# Questions at the interface of a minibinder and signal peptidase I

Target, signal peptidase I from Mycobacteriaceae (possibly a single domain): MSYDIEFWRTEPAEGLNDPNIYRPFKTSSTLSQKVVDFMEEPDVLALAEGYEISDATTGIQLRYTRDAVVIHISYGHKDDPDSVIQTAYAIAKIVEHETGLTGYDPQIEERTGATQRAVEAYRYGIEMTQQVATNS

Starting minibinder, 65 residues: MARRRRRRRRREARRRRLFWAFVRRLIRILRRRGYTVLVVPAPDGSVMLIYRDPSGDVHVRKLTP

Here is the predicted structure of the unmutated complex.
């Protein structure tokens, strides 16, 4: 279980049948390039119609396909929670800009951007993950 | 003295909110993976999750705020 950032489609406006409006991942090469440039030496894995871009230093992974975008944050990199969340939220802004999707943080049940609340939630998730791992 | 009690109550309220958000997210993940999930809250604020995987095995987990 990880700290996840989700990305939701905005409701379609007029032009519901326009395939270019409903292909949010046509910028997939641009998105991957911008995230790779932002991360220091990430691991990049090509998927069928997308990428998985992982930064082992922060434990942050961006995964996207034509249909979905998710940022996963490992609870195992607990030494600098503030920096980890700030980095993940910066990547989320890149995703929003490149795709037009809306970033959502289900751990605090808000749109991305509430950094202090997200840091508190990340620290809490580290504690709760210990409970789940050790309890029967 | 009153300020210390208000700060403690606010911290406890934030912790309870984070706890339920975590529980709701875990339930959503389990259901998306095909589990049937029963949630049993207790008066002390803990929650027991009872869930059955698609093979029929039953799991019980107690979560504490």
């Amino acid at each position: 279980m990880s700290y996840d950032i989700e990305f939701w489609r905005t409701e379609p406006a007029e032009g519901l049948n326009d395939p270019n409006i409903y292909r949010p991942f046509k910028t997939s090469s641009t998105l991957s390039q911008k995230v790779v440039d932002f991360m220091e030496e990430p691991d990049v894995l090509a998927l069928a119609e997308g990428y998985e871009i992982s930064d082992a230093t922060t434990g942050i992974q961006l995964r996207y396909t034509r249909d979905a975008v998710v940022i996963h944050i490992s609870y195992g990199h607990k030494d600098d929670p503030d920096s980890v969340i700030q980095t993940a939220y910066a990547i989320a802004k890149i995703v929003e800009h490149e795709t037009g999707l809306t970033g959502y943080d289900p751990q605090i049940e808000e749109r991305t951007g509430a950094t202090q609340r997200a840091v508190e939630a990340y620290r809490y998730g580290i504690e709760m993950t210990q409970q789940v791992a050790t309890n029967s | 003295m009153a300020r210390r009690r208000r700060r403690r109550r606010r911290r406890e309220a934030r912790r309870r909110r984070l706890f339920w958000a975590f529980v709701r997210r875990l339930i959503r993940i389990l259901r998306r993976r095909g589990y049937t999930v029963l949630v049993v809250p207790a008066p002390d604020g803990s929650v027991m999750l009872i869930y059955r995987d698609p093979s029929g095995d039953v799991h019980v987990r107690k979560l504490t705020p």

The site centres on a helical stretch of the target from Glu120 to Asn135, together with its N-terminal residues and a segment around Gln107 and Glu109. The binder's first helix lays Leu18, Phe19 and Phe22 along that stretch, sets Leu26 and Ile29 against target Met1, and pairs several arginines with acidic target residues. The binder's third strand and the following loop meet target Met128, Gln131 and Asn135.

All structures and changes in binding here come from computation, not measurement. Each mutant is made from and compared with the current lead, the best design so far.

## The first helix and the C-terminal loop

Could Arg15His weaken the interaction with the target?

Prediction: Yes, it likely weakens it. Binder Arg15 rests against target Tyr124 and forms a salt bridge with Glu127, whereas the mutant has no reliably modelled position on the target. Histidine is shorter and mostly uncharged, so it may give up those contacts without offering a good substitute.

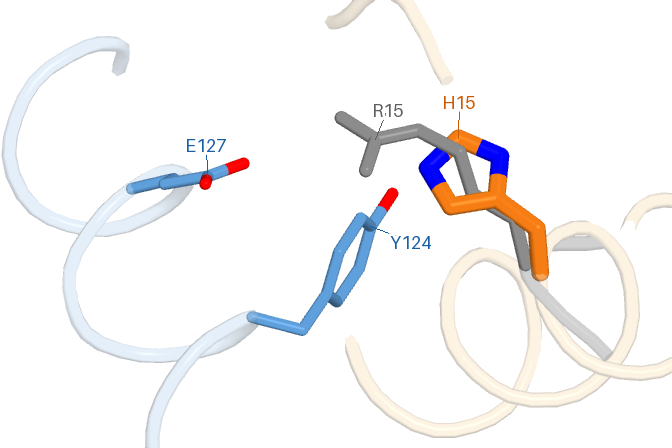
Arg15His beside target Tyr124 and Glu127, with the old side chain gray, the new one orange and target residues blue. Here and below, any dashes link polar atoms that lie close in one sampled model; the description keeps to bonds found in a majority of the models.

Tighter or looser binding after Thr64Arg?

Prediction: Looser. Thr64, in the binder's C-terminal loop, makes a backbone hydrogen bond to target Gln131. With arginine, the binder's placement becomes uncertain. A backbone bond does not itself explain this, though a long, charged side chain may be hard to accommodate here.

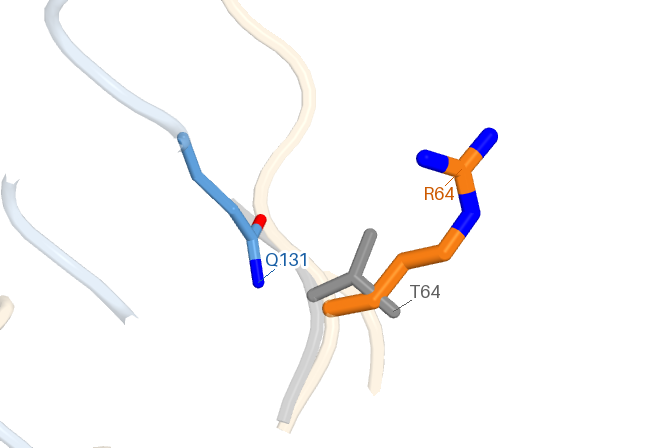
Thr64Arg with target Gln131.

Would the Leu18Glu mutant be a stronger or a weaker candidate for binding the target?

Prediction: Much weaker, it seems. Binder Leu18 nestles against target Glu120, Ala121 and Tyr124, and no convincing complex emerges with glutamate. Burying a negative charge in place of a hydrocarbon side chain is probably costly, especially beside an acidic residue.

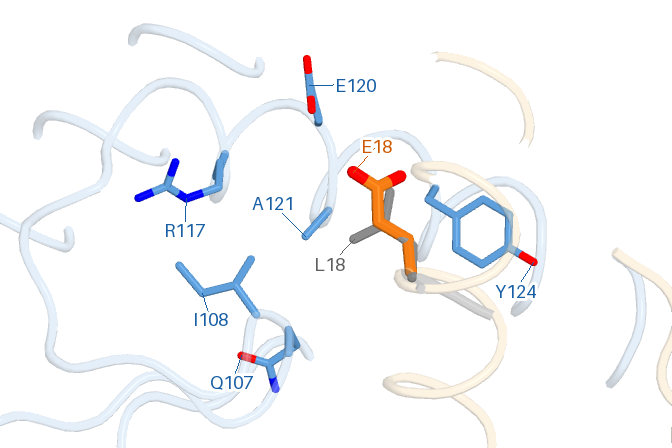
Leu18Glu, overlaid on the earlier design's pose, near target Glu120, Ala121 and Tyr124.

With Phe22Gln, is binding to the target tightened or loosened?

Prediction: Greatly loosened, by the look of it. Binder Phe22 lies against target Met1, Gly125 and Met128, while the mutant cannot be placed with confidence. Glycine leaves a shallow hollow on a helix, which a broad aromatic ring plausibly covers better than a polar amide.

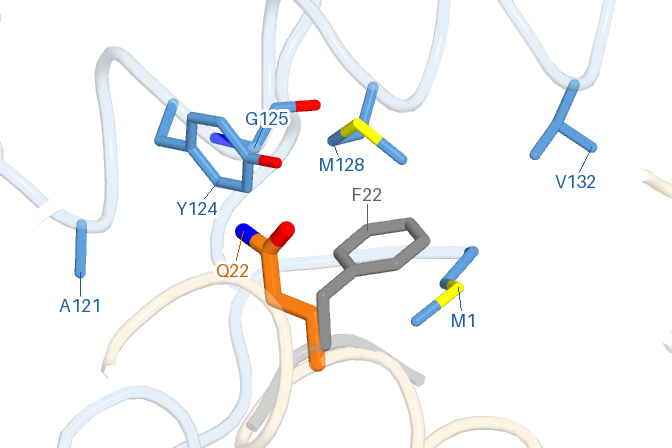
Phe22Gln, overlaid on the earlier design's pose, near target Met1, Gly125 and Met128.

Does Phe22Asp enhance binding to the target?

Prediction: No, it sharply reduces binding. The ring that meets target Met1, Gly125 and Met128 is again removed, and no dependable bound arrangement results. Aspartate is presumably both too short and too polar for this methionine-lined patch.

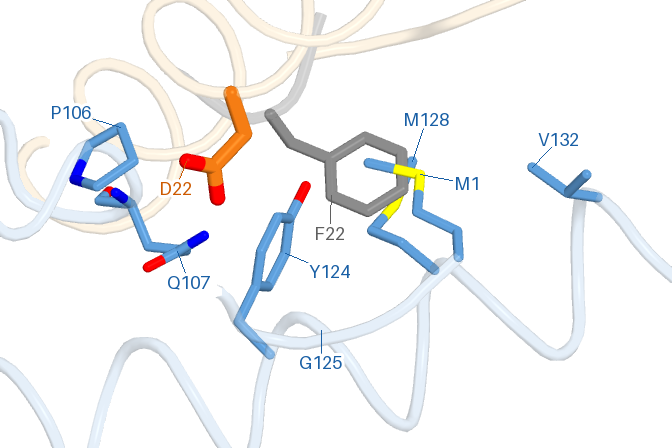
Phe22Asp, superimposed on the earlier design's pose, with target Met1, Gly125 and Met128.

## The third strand and the surface around target Tyr124

Up, down, or flat: binding after Arg61Met?

Prediction: Up. Arg61, on the binder's third strand, only grazes target Val132, Asn135 and Ser136, whereas methionine settles against Val132 and Asn135. A flexible, uncharged side chain seems a better partner for the nonpolar valine. Arg61Met is carried forward in the current lead.

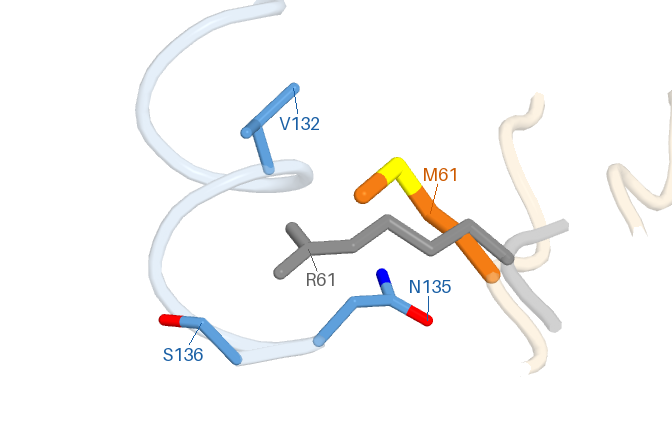
Arg61Met beside target Val132, Asn135 and Ser136.

Could Phe19His weaken the interaction with the target?

Prediction: Yes, it likely weakens it a great deal. Binder Phe19 presses on target Tyr124 and Met128, and with histidine the geometry of the complex is unresolved. The smaller, more polar ring probably covers this hydrophobic surface poorly.

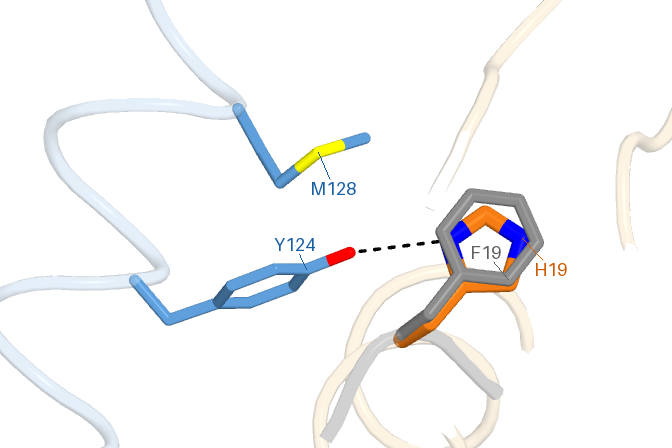
Phe19His with target Tyr124 and Met128.

Tighter or looser binding after Arg15Tyr, Phe19Tyr and Lys62Asn together?

Prediction: Neither, really. Binder position 15 exchanges its contact with target Tyr124 and its salt bridge to Glu127 for packing against Glu120. Binder Tyr19 still meets target Tyr124 and Met128, and binder Asn62 keeps the backbone hydrogen bond to target Asn135. The salt bridge thus appears dispensable in this combination, though the mutations could offset one another. None is kept.

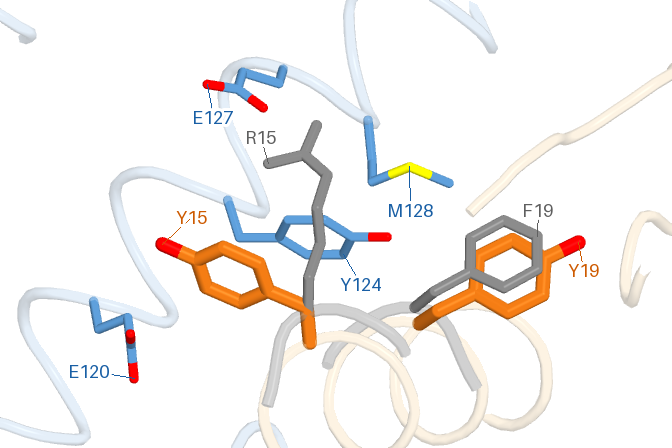
Phe19Tyr and Arg15Tyr among target Glu120, Tyr124, Glu127 and Met128.

Would Phe19Tyr alone make a stronger or a weaker candidate for binding?

Prediction: Neither; it seems equivalent. Tyrosine contacts target Tyr124 and Met128 just as phenylalanine does. The six-membered ring appears to be what matters, with the added hydroxyl tolerated but bringing no evident benefit. The current lead retains Phe19.

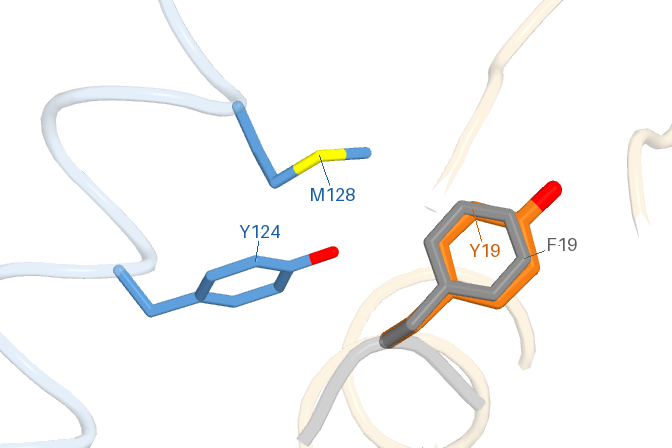
Phe19Tyr beside target Tyr124 and Met128.

With Leu18Gln, is binding to the target tightened or loosened?

Prediction: Loosened considerably, by the look of it. Leucine's fit against target Glu120, Ala121 and Tyr124 gives way to an uncertain placement of the binder. Because glutamine is neutral, charge alone is unlikely to explain the earlier glutamate result. Both mutants suggest a need for leucine's nonpolar surface and shape.

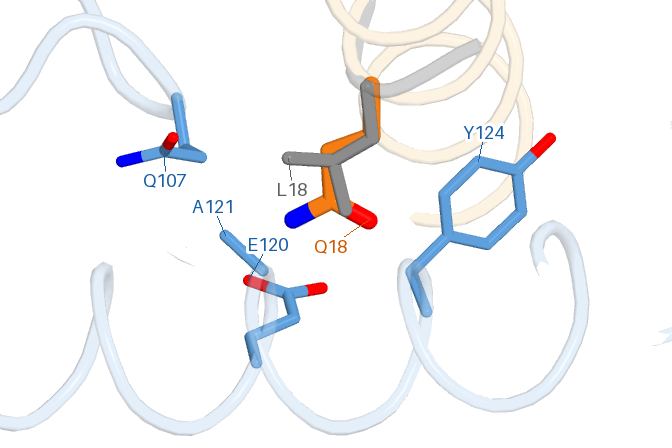
Leu18Gln, overlaid on the earlier design's pose, with target Gln107, Glu120, Ala121 and Tyr124.

## Along the target helix toward Gln131

Does Phe22Leu enhance binding to the target?

Prediction: No, it greatly reduces binding. In the current lead, Phe22 touches target Val132 as well as Met1, Gly125 and Met128. The leucine mutant yields no trustworthy complex. Hydrophobicity alone seems insufficient, perhaps because a branched side chain lacks the reach and flat face of a ring.

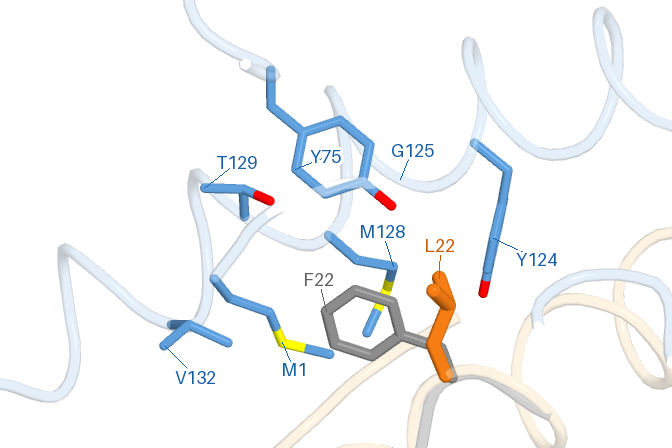
Phe22Leu, superimposed on the earlier design's pose, near target Met1, Gly125, Met128 and Val132.

Up, down, or flat: binding after Thr64Ala?

Prediction: Up. In the current lead, Thr64 hydrogen-bonds to target Gln131 through both backbone and side chain, and alanine keeps only the backbone bond. The contacts do not explain the gain, although a small side chain may sit more easily in this loop. Thr64Ala joins Arg61Met in the current lead.

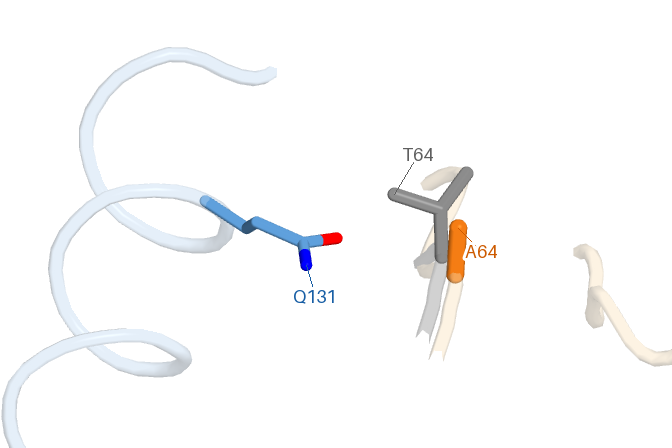
Thr64Ala next to target Gln131.

Could Arg15Trp, Leu18Met and Ala64Lys together weaken the interaction?

Prediction: Yes, they likely weaken it severely. Beforehand, binder Arg15 engages target Tyr124 and Glu127, binder Leu18 meets target Glu120, Ala121 and Tyr124, and binder Ala64 bonds to target Gln131. The mutant's placement is too doubtful to assign new contacts. No single mutation can be blamed, since each position has already been sensitive to change.

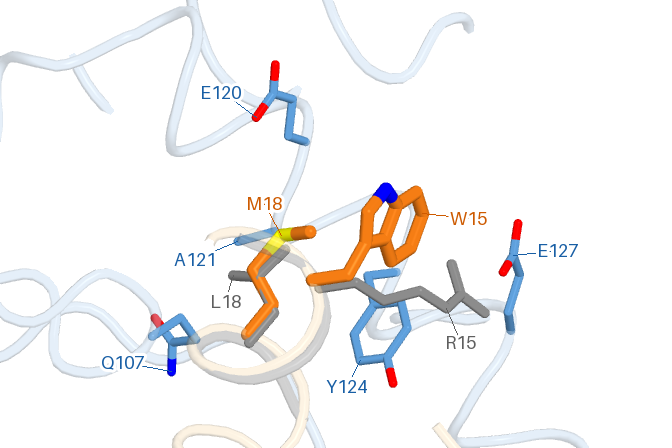
Leu18Met and Arg15Trp near target Glu120, Ala121, Tyr124 and Glu127.

Tighter or looser binding after Phe22Trp?

Prediction: Looser. Tryptophan keeps the contacts with target Met1, Gly125 and Met128, reaches Tyr75 and loses Val132. The setback is milder than with the nonaromatic replacements, suggesting that a ring preserves the binding mode, though the larger one may fit less well in these surroundings. The current lead keeps Phe22.

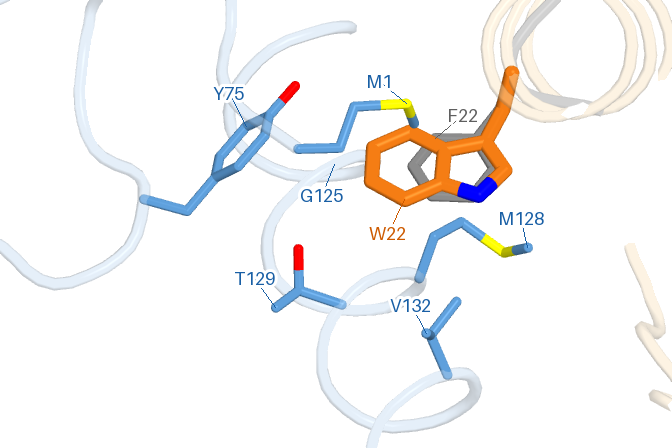
Phe22Trp among target Met1, Tyr75, Gly125, Met128 and Val132.

Would the Leu63Val mutant be a stronger or a weaker candidate for binding?

Prediction: Far weaker, it seems. Leu63, on the binder's third strand, leans on target Met128 and Gln131, which the shorter valine scarcely reaches. Binder Met61 also loses its contact with target Asn135. Valine generally suits strands, but here the reach of the side chain appears to matter more.

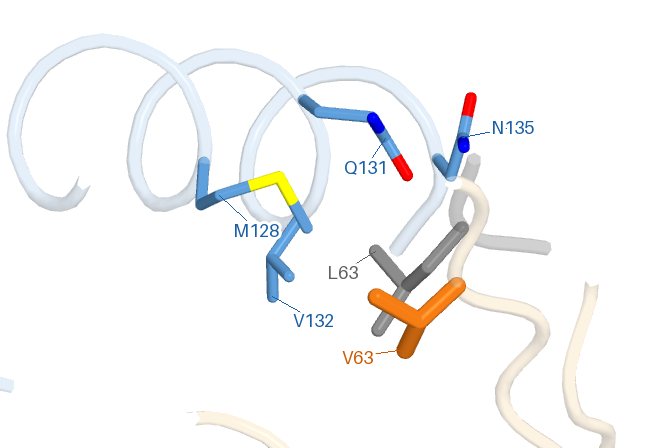
Leu63Val with target Met128, Gln131, Val132 and Asn135.

With Phe22Leu, now in a lead carrying Ala64, is binding tightened or loosened?

Prediction: Greatly loosened, by the look of it. Without the ring against target Met1, Gly125, Met128 and Val132, the binder again finds no well-defined position. The change in its loop evidently does not compensate.

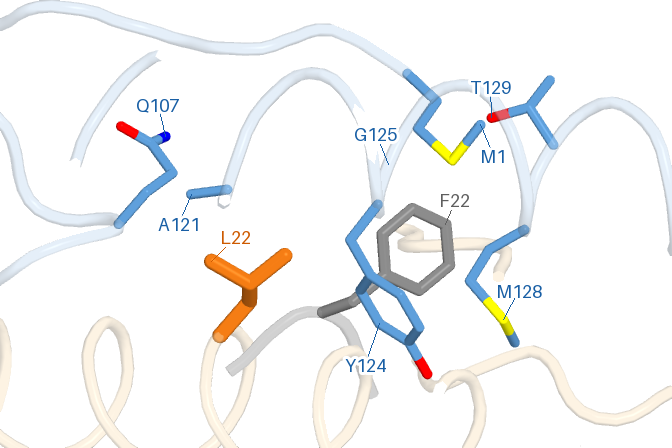
Phe22Leu beside target Met1, Tyr124, Gly125 and Met128.

Does Phe22Met enhance binding to the target?

Prediction: No, it reduces binding steeply. Phenylalanine spans target Met1, Gly125, Met128 and Val132, while methionine gives no credible model of the complex. Like leucine it is nonpolar, but its extra length and flexibility apparently cannot replace a rigid aromatic face.

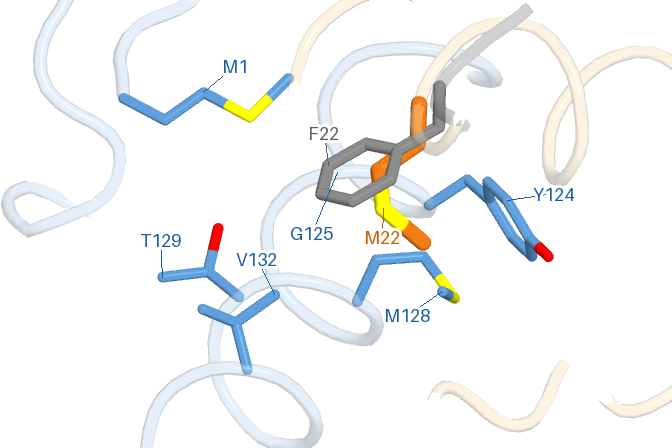
Phe22Met, overlaid on the earlier design's pose, with target Met1, Gly125, Met128 and Val132.

## The target's Gln107 loop and N-terminus

Up, down, or flat: binding after Ala21Ile?

Prediction: Up. Ala21, on the binder's first helix, only brushes target Pro106, Gln107 and Glu109, whereas isoleucine packs against Gln107 and Glu109. Nearby, binder Arg17 gains a hydrogen bond to the backbone of target Ile108 and a salt bridge with Glu109, while binder Arg25 loses contact with target Pro106. The larger side chain plausibly fills a gap and helps seat this edge of the helix. Ala21Ile enters the current lead.

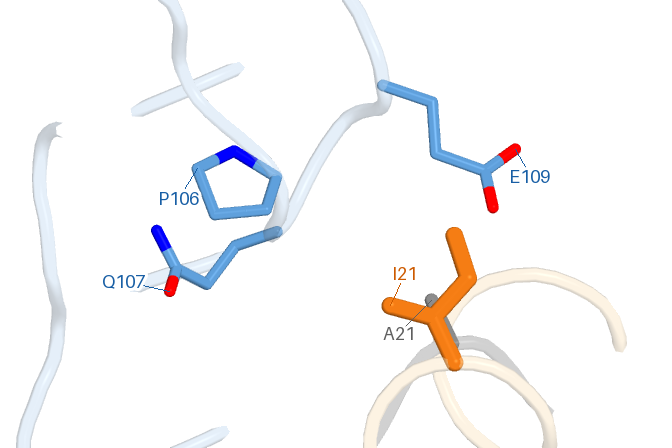
Ala21Ile beside target Pro106, Gln107 and Glu109.

Could Phe22Trp, Leu26Phe and Ile29Phe together weaken the interaction?

Prediction: Unlikely; they should strengthen it. All three binder positions stay in contact with target Met1. Trp22 keeps target Met128 and Val132 but leaves Gly125, Phe26 adds target Val132, and binder Arg25 regains target Pro106. Aromatic rings often pair well with methionine, so the cluster may enclose target Met1 more effectively. Phe22Trp alone is unfavorable in an earlier lead, so its effect may depend on its neighbours, or they may outweigh its cost. No single mutation can take the credit, and all three are kept.

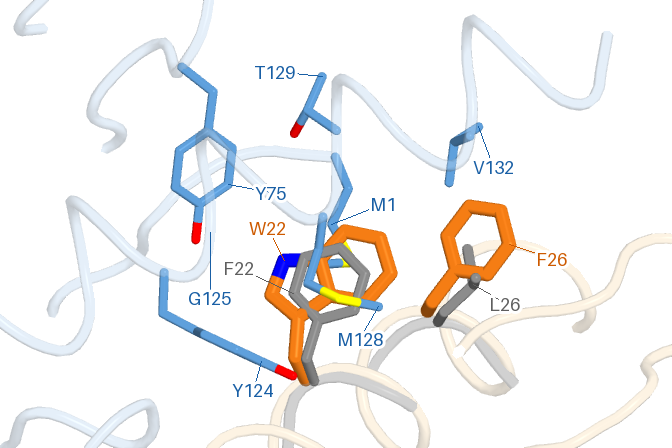
Phe22Trp and Leu26Phe near target Met1, Gly125, Met128 and Val132.

## The whole interface

The best design overall carries Ala21Ile, Phe22Trp, Leu26Phe, Ile29Phe, Arg61Met and Thr64Ala. It is predicted to bind far better than the starting design, and its interface is modelled with confidence.

Final sequence: MARRRRRRRRREARRRRLFWIWVRRFIRFLRRRGYTVLVVPAPDGSVMLIYRDPSGDVHVMKLAP

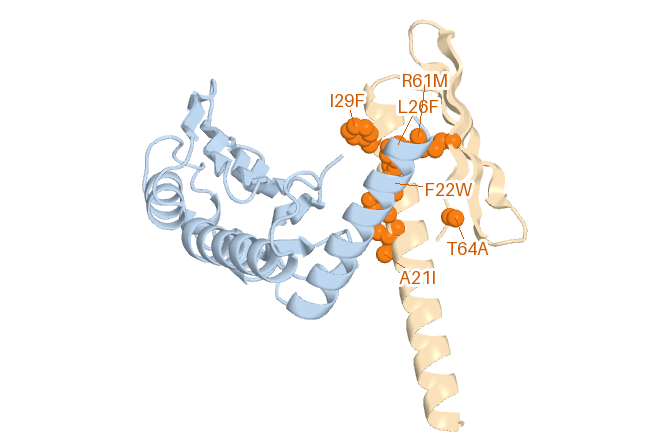
The whole final complex, with the target pale blue, the binder pale orange and the side chains that differ from the start as orange spheres.

What does this target want from a binder?

The predictions favor a hydrophobic core on the binder's first helix: leucine at 18 against target Ala121 and Tyr124, phenylalanine or tyrosine at 19 against target Tyr124 and Met128, and a large aromatic ring at 22 between target Met1 and Met128. Phenylalanine serves at 22, while tryptophan is favored only in the design that also has phenylalanines at 26 and 29.

Around that core, they favor isoleucine at binder position 21, and the best design keeps arginines facing target Asp4, Glu109, Glu120 and Glu127. Near the binder's C-terminus, they favor methionine at 61, the reach of leucine at 63 and a small alanine at 64, with backbone hydrogen bonds to target Gln131 and Asn135.

The binder changes predicted to be worth avoiding are polar or acidic side chains at 18 and 22, nonaromatic substitutes at 22 even when hydrophobic, histidine at 15 or 19, shortening to valine at 63 and arginine at 64.